# Nanobody substitutions against an Alcaligenaceae OB-fold protein

The target is an OB-fold domain-containing protein from an Alcaligenaceae bacterium.

Target sequence: MPENDLFQSDPYVVAHPRALPFWEASERDCLLLPRCTSCGNAHWYPRSFCPHCHAENIVWRKASGQGHIYASSALRWRGEQYIVAYITLEEGPVMLTNIVECSIEQAAIGEPVAVQFVRIGRGRKVPVFGLNSR

Starting nanobody, numbered sequentially: QVQLQESGGGLVQAGGSLRLSCAASGSIFEDLDFGWYRQAPGKQRELVAVIGFILIMYADSVKGRFTISRDNAKNTVYLQMDSLRPEDTAVYYCNAMDTGYRVQEYWGQGTQVTVSS

Computed backbone of the complex, before any changes:
Amino acid sequence: MPENDLFQSDPYVVAHPRALPFWEASERDCLLLPRCTSCGNAHWYPRSFCPHCHAENIVWRKASGQGHIYASSALRWRGEQYIVAYITLEEGPVMLTNIVECSIEQAAIGEPVAVQFVRIGRGRKVPVFGLNSR
Amino acid sequence: QVQLQESGGGLVQAGGSLRLSCAASGSIFEDLDFGWYRQAPGKQRELVAVIGFILIMYADSVKGRFTISRDNAKNTVYLQMDSLRPEDTAVYYCNAMDTGYRVQEYWGQGTQVTVSS
């Protein structure tokens, strides 16, 4: 069975049609950010105008996938650790997602992280972050 | 410059339900991440649920009983709390994070939830 046969009906994919490029790129393990071509700034959430300068010439650009932890909170279940975090991306924007494959003690504010992609069920892939090799 | 106002708290018997509301004003609602936190007497504030662009997540203690949702038309975030237990007794706070231009965090004043046995 196809691994993503529910992609086109995934609630997160269908909720924001303007963001379809983001989700399509995530299927290819590529992080995209919207960027204004008038002022050069990246931003997050996707929108029709630049929140920095209000211009409407927005393009999608590949992001480095690098960032650092702005804030994190740990959730635990039966010895499993799940970390919710705000990540400051190298390009500037802050993104809410998970940090994986580490403990909350290792996921300290300011720690460098890099993107990886995980599939949610049979729907979308999502960007999550892991600590850079240490 | 976002203002958050919680409502819907109160006294309820164990096993009952409440729906908390968080009305937001003063910014573009659709551009915010939202969370619910709670603080019981003598304890630290803890994350209950968060709703963002990429994901929705719940604390383990409430998963399957609580549901976070947002209504963009009403500029309101909800926390539906089902199968309430005495240990859910706390002040519940709405949180919003604006990450679009400059990182800015906002908190509501809180609403009391009391679950009697």
């Amino acid at each position: 069975m196809p691994e993503n046969d529910l992609f086109q009906s995934d609630p997160y994919v269908v909720a924001h049609p303007r963001a379809l490029p983001f989700w399509e790129a995530s299927e290819r393990d590529c992080l995209l950010l919207p960027r204004c071509t008038s002022c050069g700034n990246a931003h997050w959430y996707p929108r029709s105008f630049c929140p920095h300068c209000h211009a409407e010439n927005i393009v999608w650009r590949k992001a480095s996938g690098q960032g650092h932890i702005y804030a994190s909170s740990a959730l635990r279940w039966r010895g499993e650790q799940y970390i919710v975090a705000y990540i400051t991306l190298e390009e500037g924007p802050v993104m809410l997602t998970n940090i994986v494959e580490c403990s909350i003690e290792q996921a300290a504010i300011g720690e460098p992280v890099a993107v990886q992609f995980v599939r949610i069920g049979r729907g979308r892939k999502v960007p999550v972050f892991g600590l850079n090799s240490r | 410059q976002v203002q958050l106002q919680e409502s819907g708290g109160g006294l309820v018997q164990a096993g009952g339900s409440l729906r908390l509301s968080c009305a937001a004003s003063g910014s573009i609602f659709e551009d915010l991440d939202f969370g619910w936190y709670r603080q019981a007497p003598g304890k630290q504030r803890e994350l209950v649920a968060v709703i963002g662009f990429i994901l929705i997540m719940y604390a383990d203690s409430v998963k399957g009983r609580f549901t976070i949702s947002r209504d963009n038309a009403k500029n309101t975030v909800y926390l539906q709390m089902d199968s309430l237990r005495p240990e859910d007794t706390a002040v519940y706070y709405c949180n919003a994070m604006d990450t679009g231009y400059r990182v800015q965090e906002y908190w509501g004043q809180g609403t009391q939830v009391t679950v009697s046995s």

Every structure and outcome here is a computed prediction, and none is a laboratory measurement.

## Leu55 to Ile

Changing CDR2's Leu55 to Ile leaves computed binding about level. Both isomers rest against the target's Thr97, so the branch position seems to matter little. The starting design remains the incumbent.

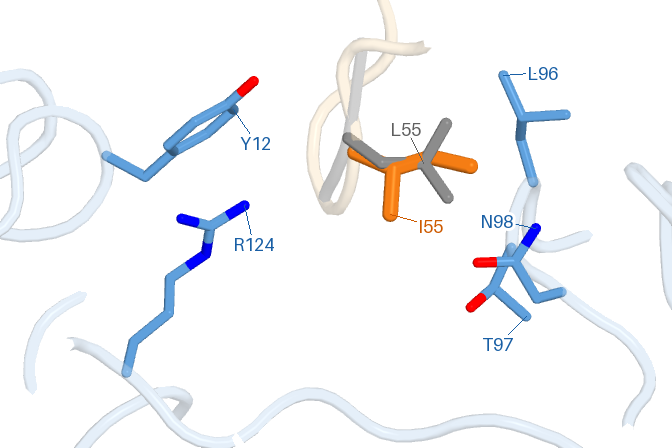
Leu55 to Ile near target Thr97, with the old side chain gray, the new one orange and target residues blue. Only one of the repeated predictions is pictured each time, with dashes for its possible hydrogen bonds; some don't hold up in repeat predictions, and the text doesn't count them.

## Asp33 to Phe, Leu55 to Met, Tyr101 to Thr

This mutant, with one substitution in each CDR, underperforms in silico and is dropped. Phe33 keeps Asp's packing against target Tyr45, Tyr86 and Leu96, but its ring cannot supply the hydrogen bond to Tyr45. Met55 shifts from target Thr97 to Val126, while Thr101 still touches target His52. The lost bond is a plausible cause, though no substitution is isolated.

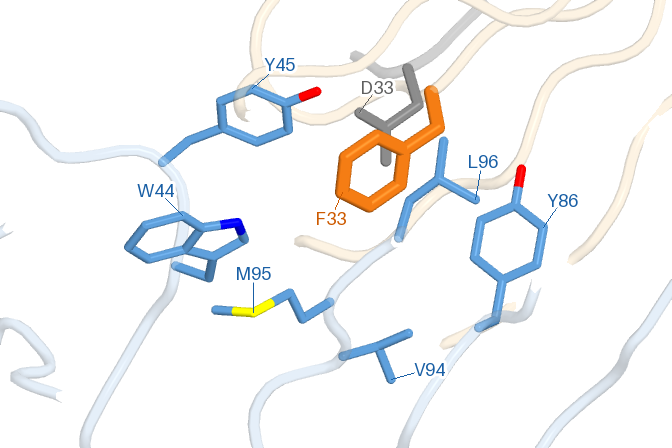
Asp33 to Phe beside target Tyr45, Tyr86 and Leu96.

## Ile54 to Lys

With Lys replacing Ile54 in CDR2, computed binding falls sharply, and the incumbent stays. Ile54 sits among the target's Phe22, Trp23, Trp44, Met95, Val126 and Pro127, with its backbone hydrogen-bonded to Arg124. The mutant cannot be placed reliably, probably because this greasy pocket offers little to compensate a buried charge.

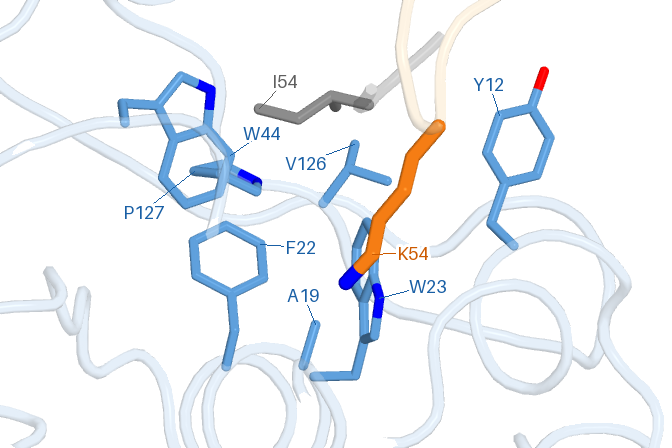
Ile54 to Lys, overlaid on the earlier pose, among target Phe22, Trp23, Trp44 and Val126.

## Tyr58 to Glu

Swapping CDR2's Tyr58 for Glu outperforms in silico and gives a new incumbent. Tyr only grazes target Leu75, and Glu only grazes target Arg76 and Trp77. Negative charge may suit the nearby arginine, but no salt bridge appears. Elsewhere, framework Leu47 gains target Ser73 and Val84, so the benefit could be indirect.

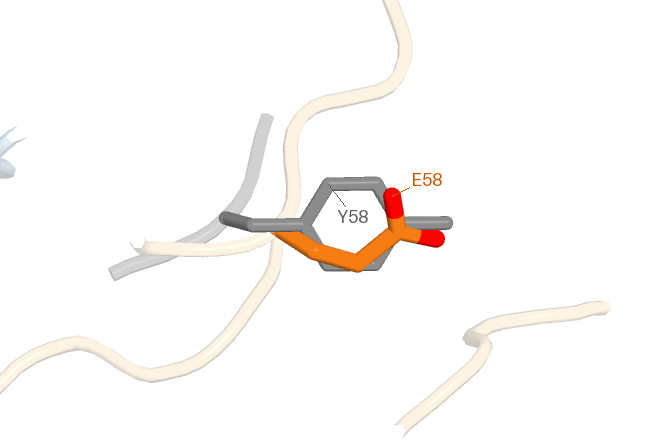
Tyr58 to Glu, with no target residue close enough to draw.

## Val50 to Tyr, Glu105 to Trp

Computed binding drops steeply for this pair, which is discarded. In CDR2, Tyr50 adds target Leu96 to the existing Val84 contact. In CDR3, Trp105 spreads over target Tyr70, Ala71 and Tyr86 but loses the backbone hydrogen bond to Tyr70. The binder's Asn95 also loses its bond to target Tyr86. Either bulky ring may be displacing its neighbors.

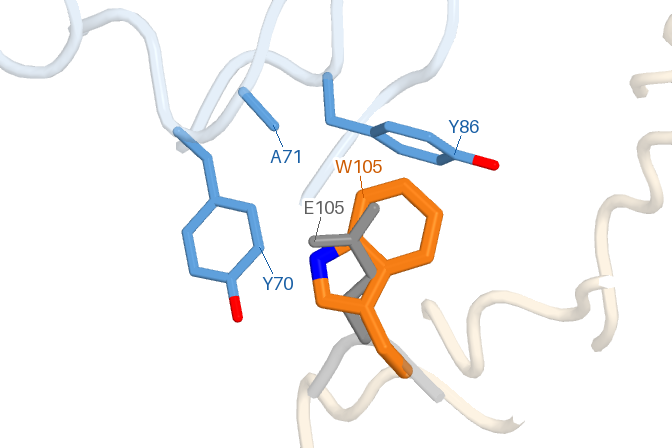
Glu105 to Trp beside target Tyr70, Ala71 and Tyr86.

## Gly100 to Leu, Tyr101 to Gln

Computed binding goes up with these CDR3 substitutions, and both are carried forward. Gly100 makes almost no contact, whereas Leu reaches target His43, Pro51 and His52, taking over the Pro51 and His52 patch from Tyr101. Gln101 instead lies against target Val94 and hydrogen-bonds to the backbone of Gly92. The pair appears to divide the work usefully, so the credit is shared.

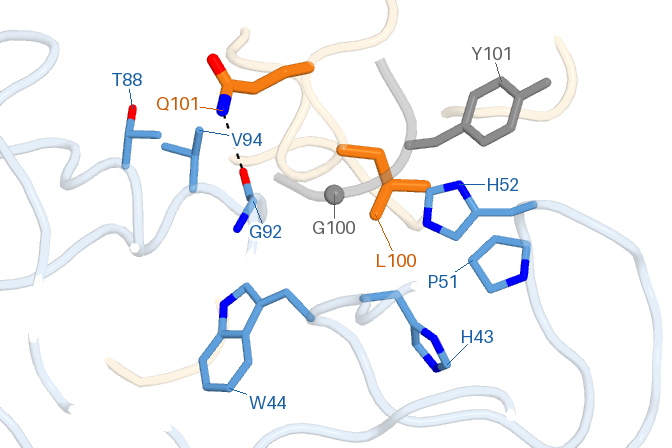
Gly100 to Leu and Tyr101 to Gln near target His43, Pro51, His52, Gly92 and Val94.

## Thr99 to Leu

The mutant with Leu for CDR3's Thr99 underperforms heavily in silico and is rejected. Thr touches target Trp44, Tyr45 and Val94, and forms a backbone-to-backbone hydrogen bond with Val94. Leu packs against Tyr86 and Val94, giving up the bond and both earlier aromatic contacts. Its branched hydrocarbon may push the loop out of position.

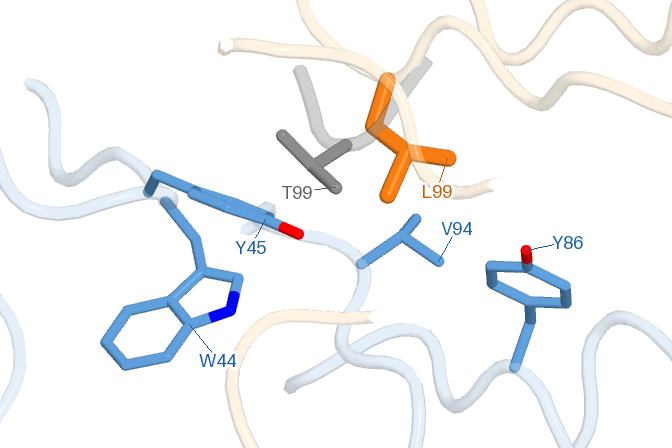
Thr99 to Leu among target Trp44, Tyr45, Tyr86 and Val94.

## Ile51 to Tyr, Thr99 to Val, Gln101 to Met

Together these send computed binding down, leaving the incumbent in place. CDR2's Ile51 just brushes target Leu96, and Tyr finds no lasting contact. Val99, although shaped like Thr, shifts as Leu does and loses the bond to target Val94. Met101 trades the bond to target Gly92 for packing against Pro51 and His52. Losing these polar anchors could explain the decline.

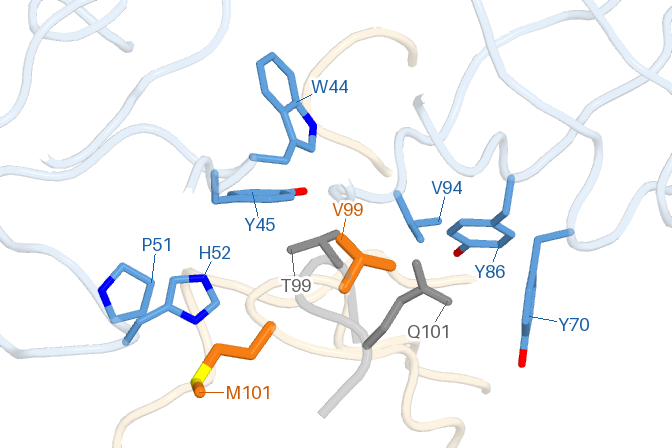
Thr99 to Val and Gln101 to Met near target Pro51, His52, Tyr86 and Val94.

## Asp33 to Glu, Phe34 to Val, Val103 to Pro

This mutant outperforms the incumbent in silico and replaces it. In CDR1, the longer Glu33 exchanges Asp's hydrogen bond to target Tyr45 for bonds to Trp44 and the Leu96 backbone, while its own backbone bonds to Tyr86. Phe34 only skims target Tyr86, and Val has no consistent contact. In CDR3, Pro103 settles against target Tyr70 and Val94, where Val had no stable partner. The richer bonding and a stiffer loop may both help, but their shares are unknown.

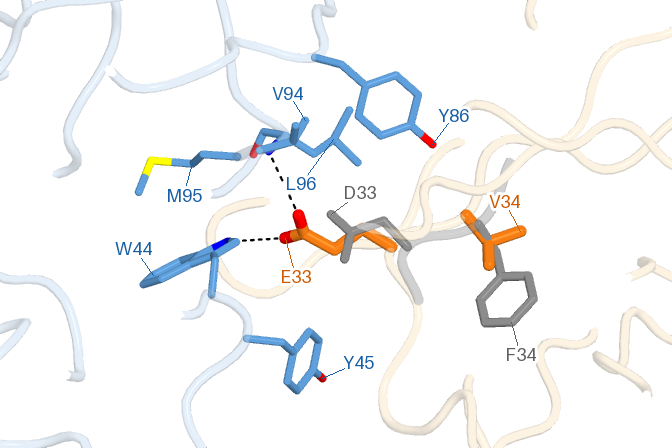
Asp33 to Glu and Phe34 to Val near target Trp44, Tyr45, Tyr86 and Leu96.

## Gln104 to Arg

Arg in place of CDR3's Gln104 makes no clear difference in silico and is not kept. Both hardly reach target Tyr70, so the added charge presumably has little to act on.

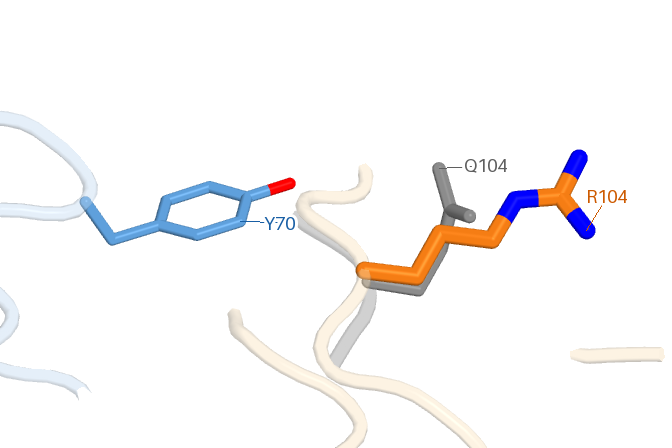
Gln104 to Arg near target Tyr70.

## Glu105 to Gln

Computed binding holds steady when Glu105 becomes Gln, so the incumbent keeps Glu. Gln packs against target Tyr70 and Tyr86 without the backbone bond to Tyr70. The binder's Glu33 loses its bonds to target Tyr86 and Leu96, while its Glu30 gains bonds to target Ser48. These changes may cancel, and neither the charge nor the backbone bond at 105 looks essential.

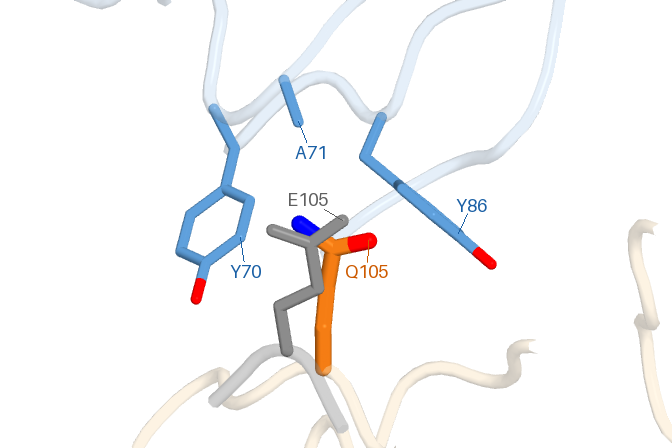
Glu105 to Gln beside target Tyr70, Ala71 and Tyr86.

## Val34 to Ile, Ile56 to Val

The double mutant underperforms by a wide margin in silico and is set aside. Ile34 makes only glancing contact with target Tyr86. In CDR2, Val56 still touches target Tyr12 but lacks Ile's backbone hydrogen bond to it. That loss may contribute, but other bonds to target Tyr45 appear, and the contacts do not explain so large a fall.

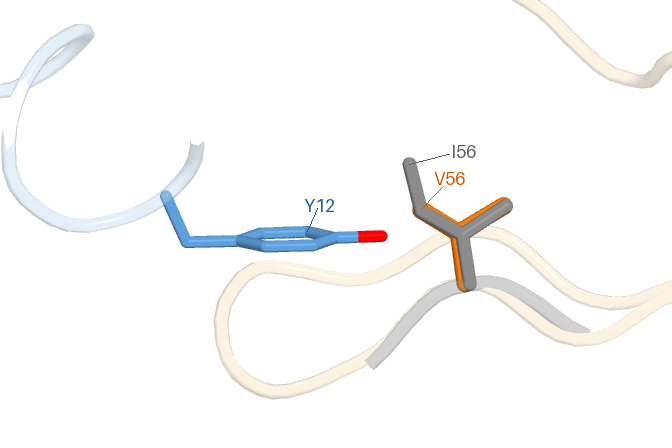
Ile56 to Val beside target Tyr12.

## Asp31 to Met

Changing CDR1's Asp31 to Met raises computed binding, making this the incumbent. Asp lies against target Tyr45, while Met has no persistent contact. However, the binder's Leu32 now packs against Tyr45, and its Glu30 forms a salt bridge with target Arg47. The gain probably comes from the loop resettling.

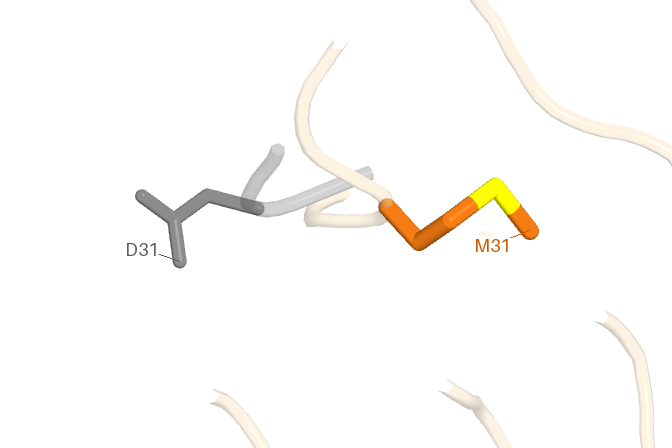
Asp31 to Met, with the old binder overlaid on the new pose and no target residue close enough to draw.

## Glu30 to Tyr

Tyr for CDR1's Glu30 performs about equally in silico and is not adopted. The salt bridge to target Arg47 gives way to packing against target Phe49, apparently an even trade.

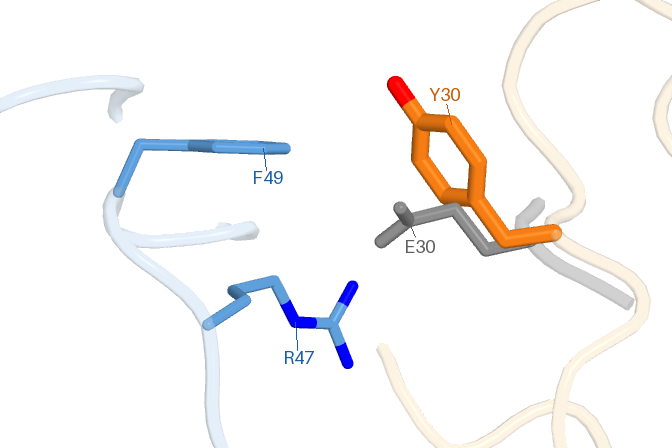
Glu30 to Tyr near target Arg47 and Phe49.

## Thr99 to Lys

Replacing Thr99 with Lys leaves computed binding essentially unchanged, and Thr stays. In this incumbent, Thr only brushes target Trp44, Arg47 and Val94, while Lys hydrogen-bonds to the Val94 backbone. Compared with Leu and Val, this suggests that polarity matters more than size, although the surrounding sequence now differs.

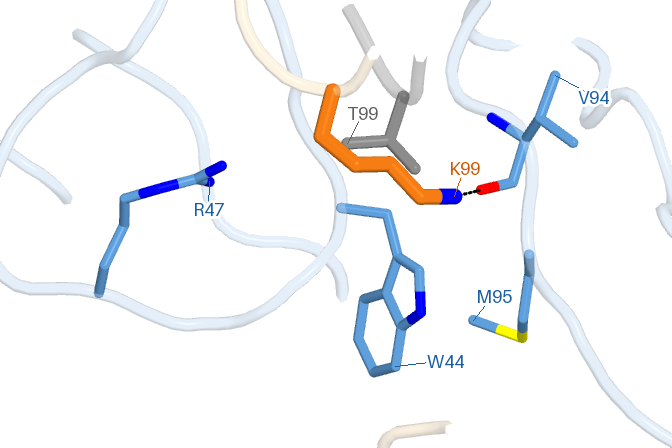
Thr99 to Lys near target Trp44, Arg47 and Val94.

## The resulting design

The best design carries Asp31 to Met, Asp33 to Glu, Phe34 to Val, Tyr58 to Glu, Gly100 to Leu, Tyr101 to Gln and Val103 to Pro. It far outperforms the start in silico, with a confidently predicted interface.

Final sequence: QVQLQESGGGLVQAGGSLRLSCAASGSIFEMLEVGWYRQAPGKQRELVAVIGFILIMEADSVKGRFTISRDNAKNTVYLQMDSLRPEDTAVYYCNAMDTLQRPQEYWGQGTQVTVSS

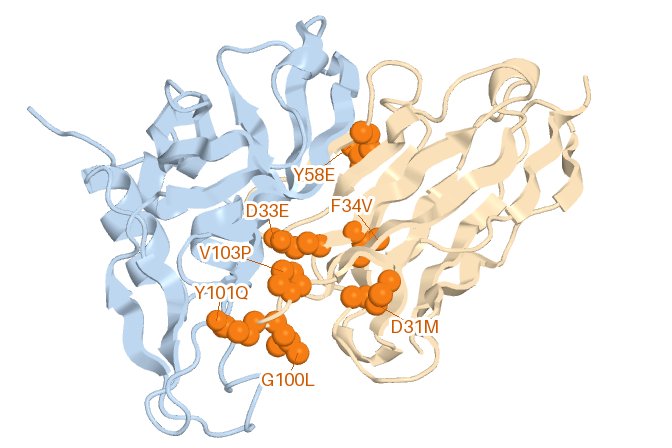
The final complex, with the target pale blue, the binder pale orange and side chains that differ from the start as orange spheres.

## What this target wants

The predictions favor a hydrophobic CDR2 core, with the binder's Phe53 and Ile54 filling the target's aromatic region around Trp23 and Trp44, and Ile56 bonded through its backbone to target Tyr12. Beside it, they favor a hydrogen-bonding side chain at binder position 33, with Glu reaching target Trp44 and Leu96.

In CDR3, the favored combination is a polar residue at 99, Leu100 against target Pro51 and His52, Gln101, and Pro103 against target Val94. The binder's Leu47, Val50 and Met57 cover the target strands around Leu75 and Val84, while its Asp60 bonds along target Arg76 to Gly79. Binder positions 30, 55, 104 and 105 each tolerate the single substitution tried.

The clearest things to avoid, according to the predictions, are Lys at 54 and Leu at 99. Bulky rings at 50 and 105 together, and Ile34 with Val56, also fare badly. More nonpolar contact does not reliably improve computed binding when it costs hydrogen bonds.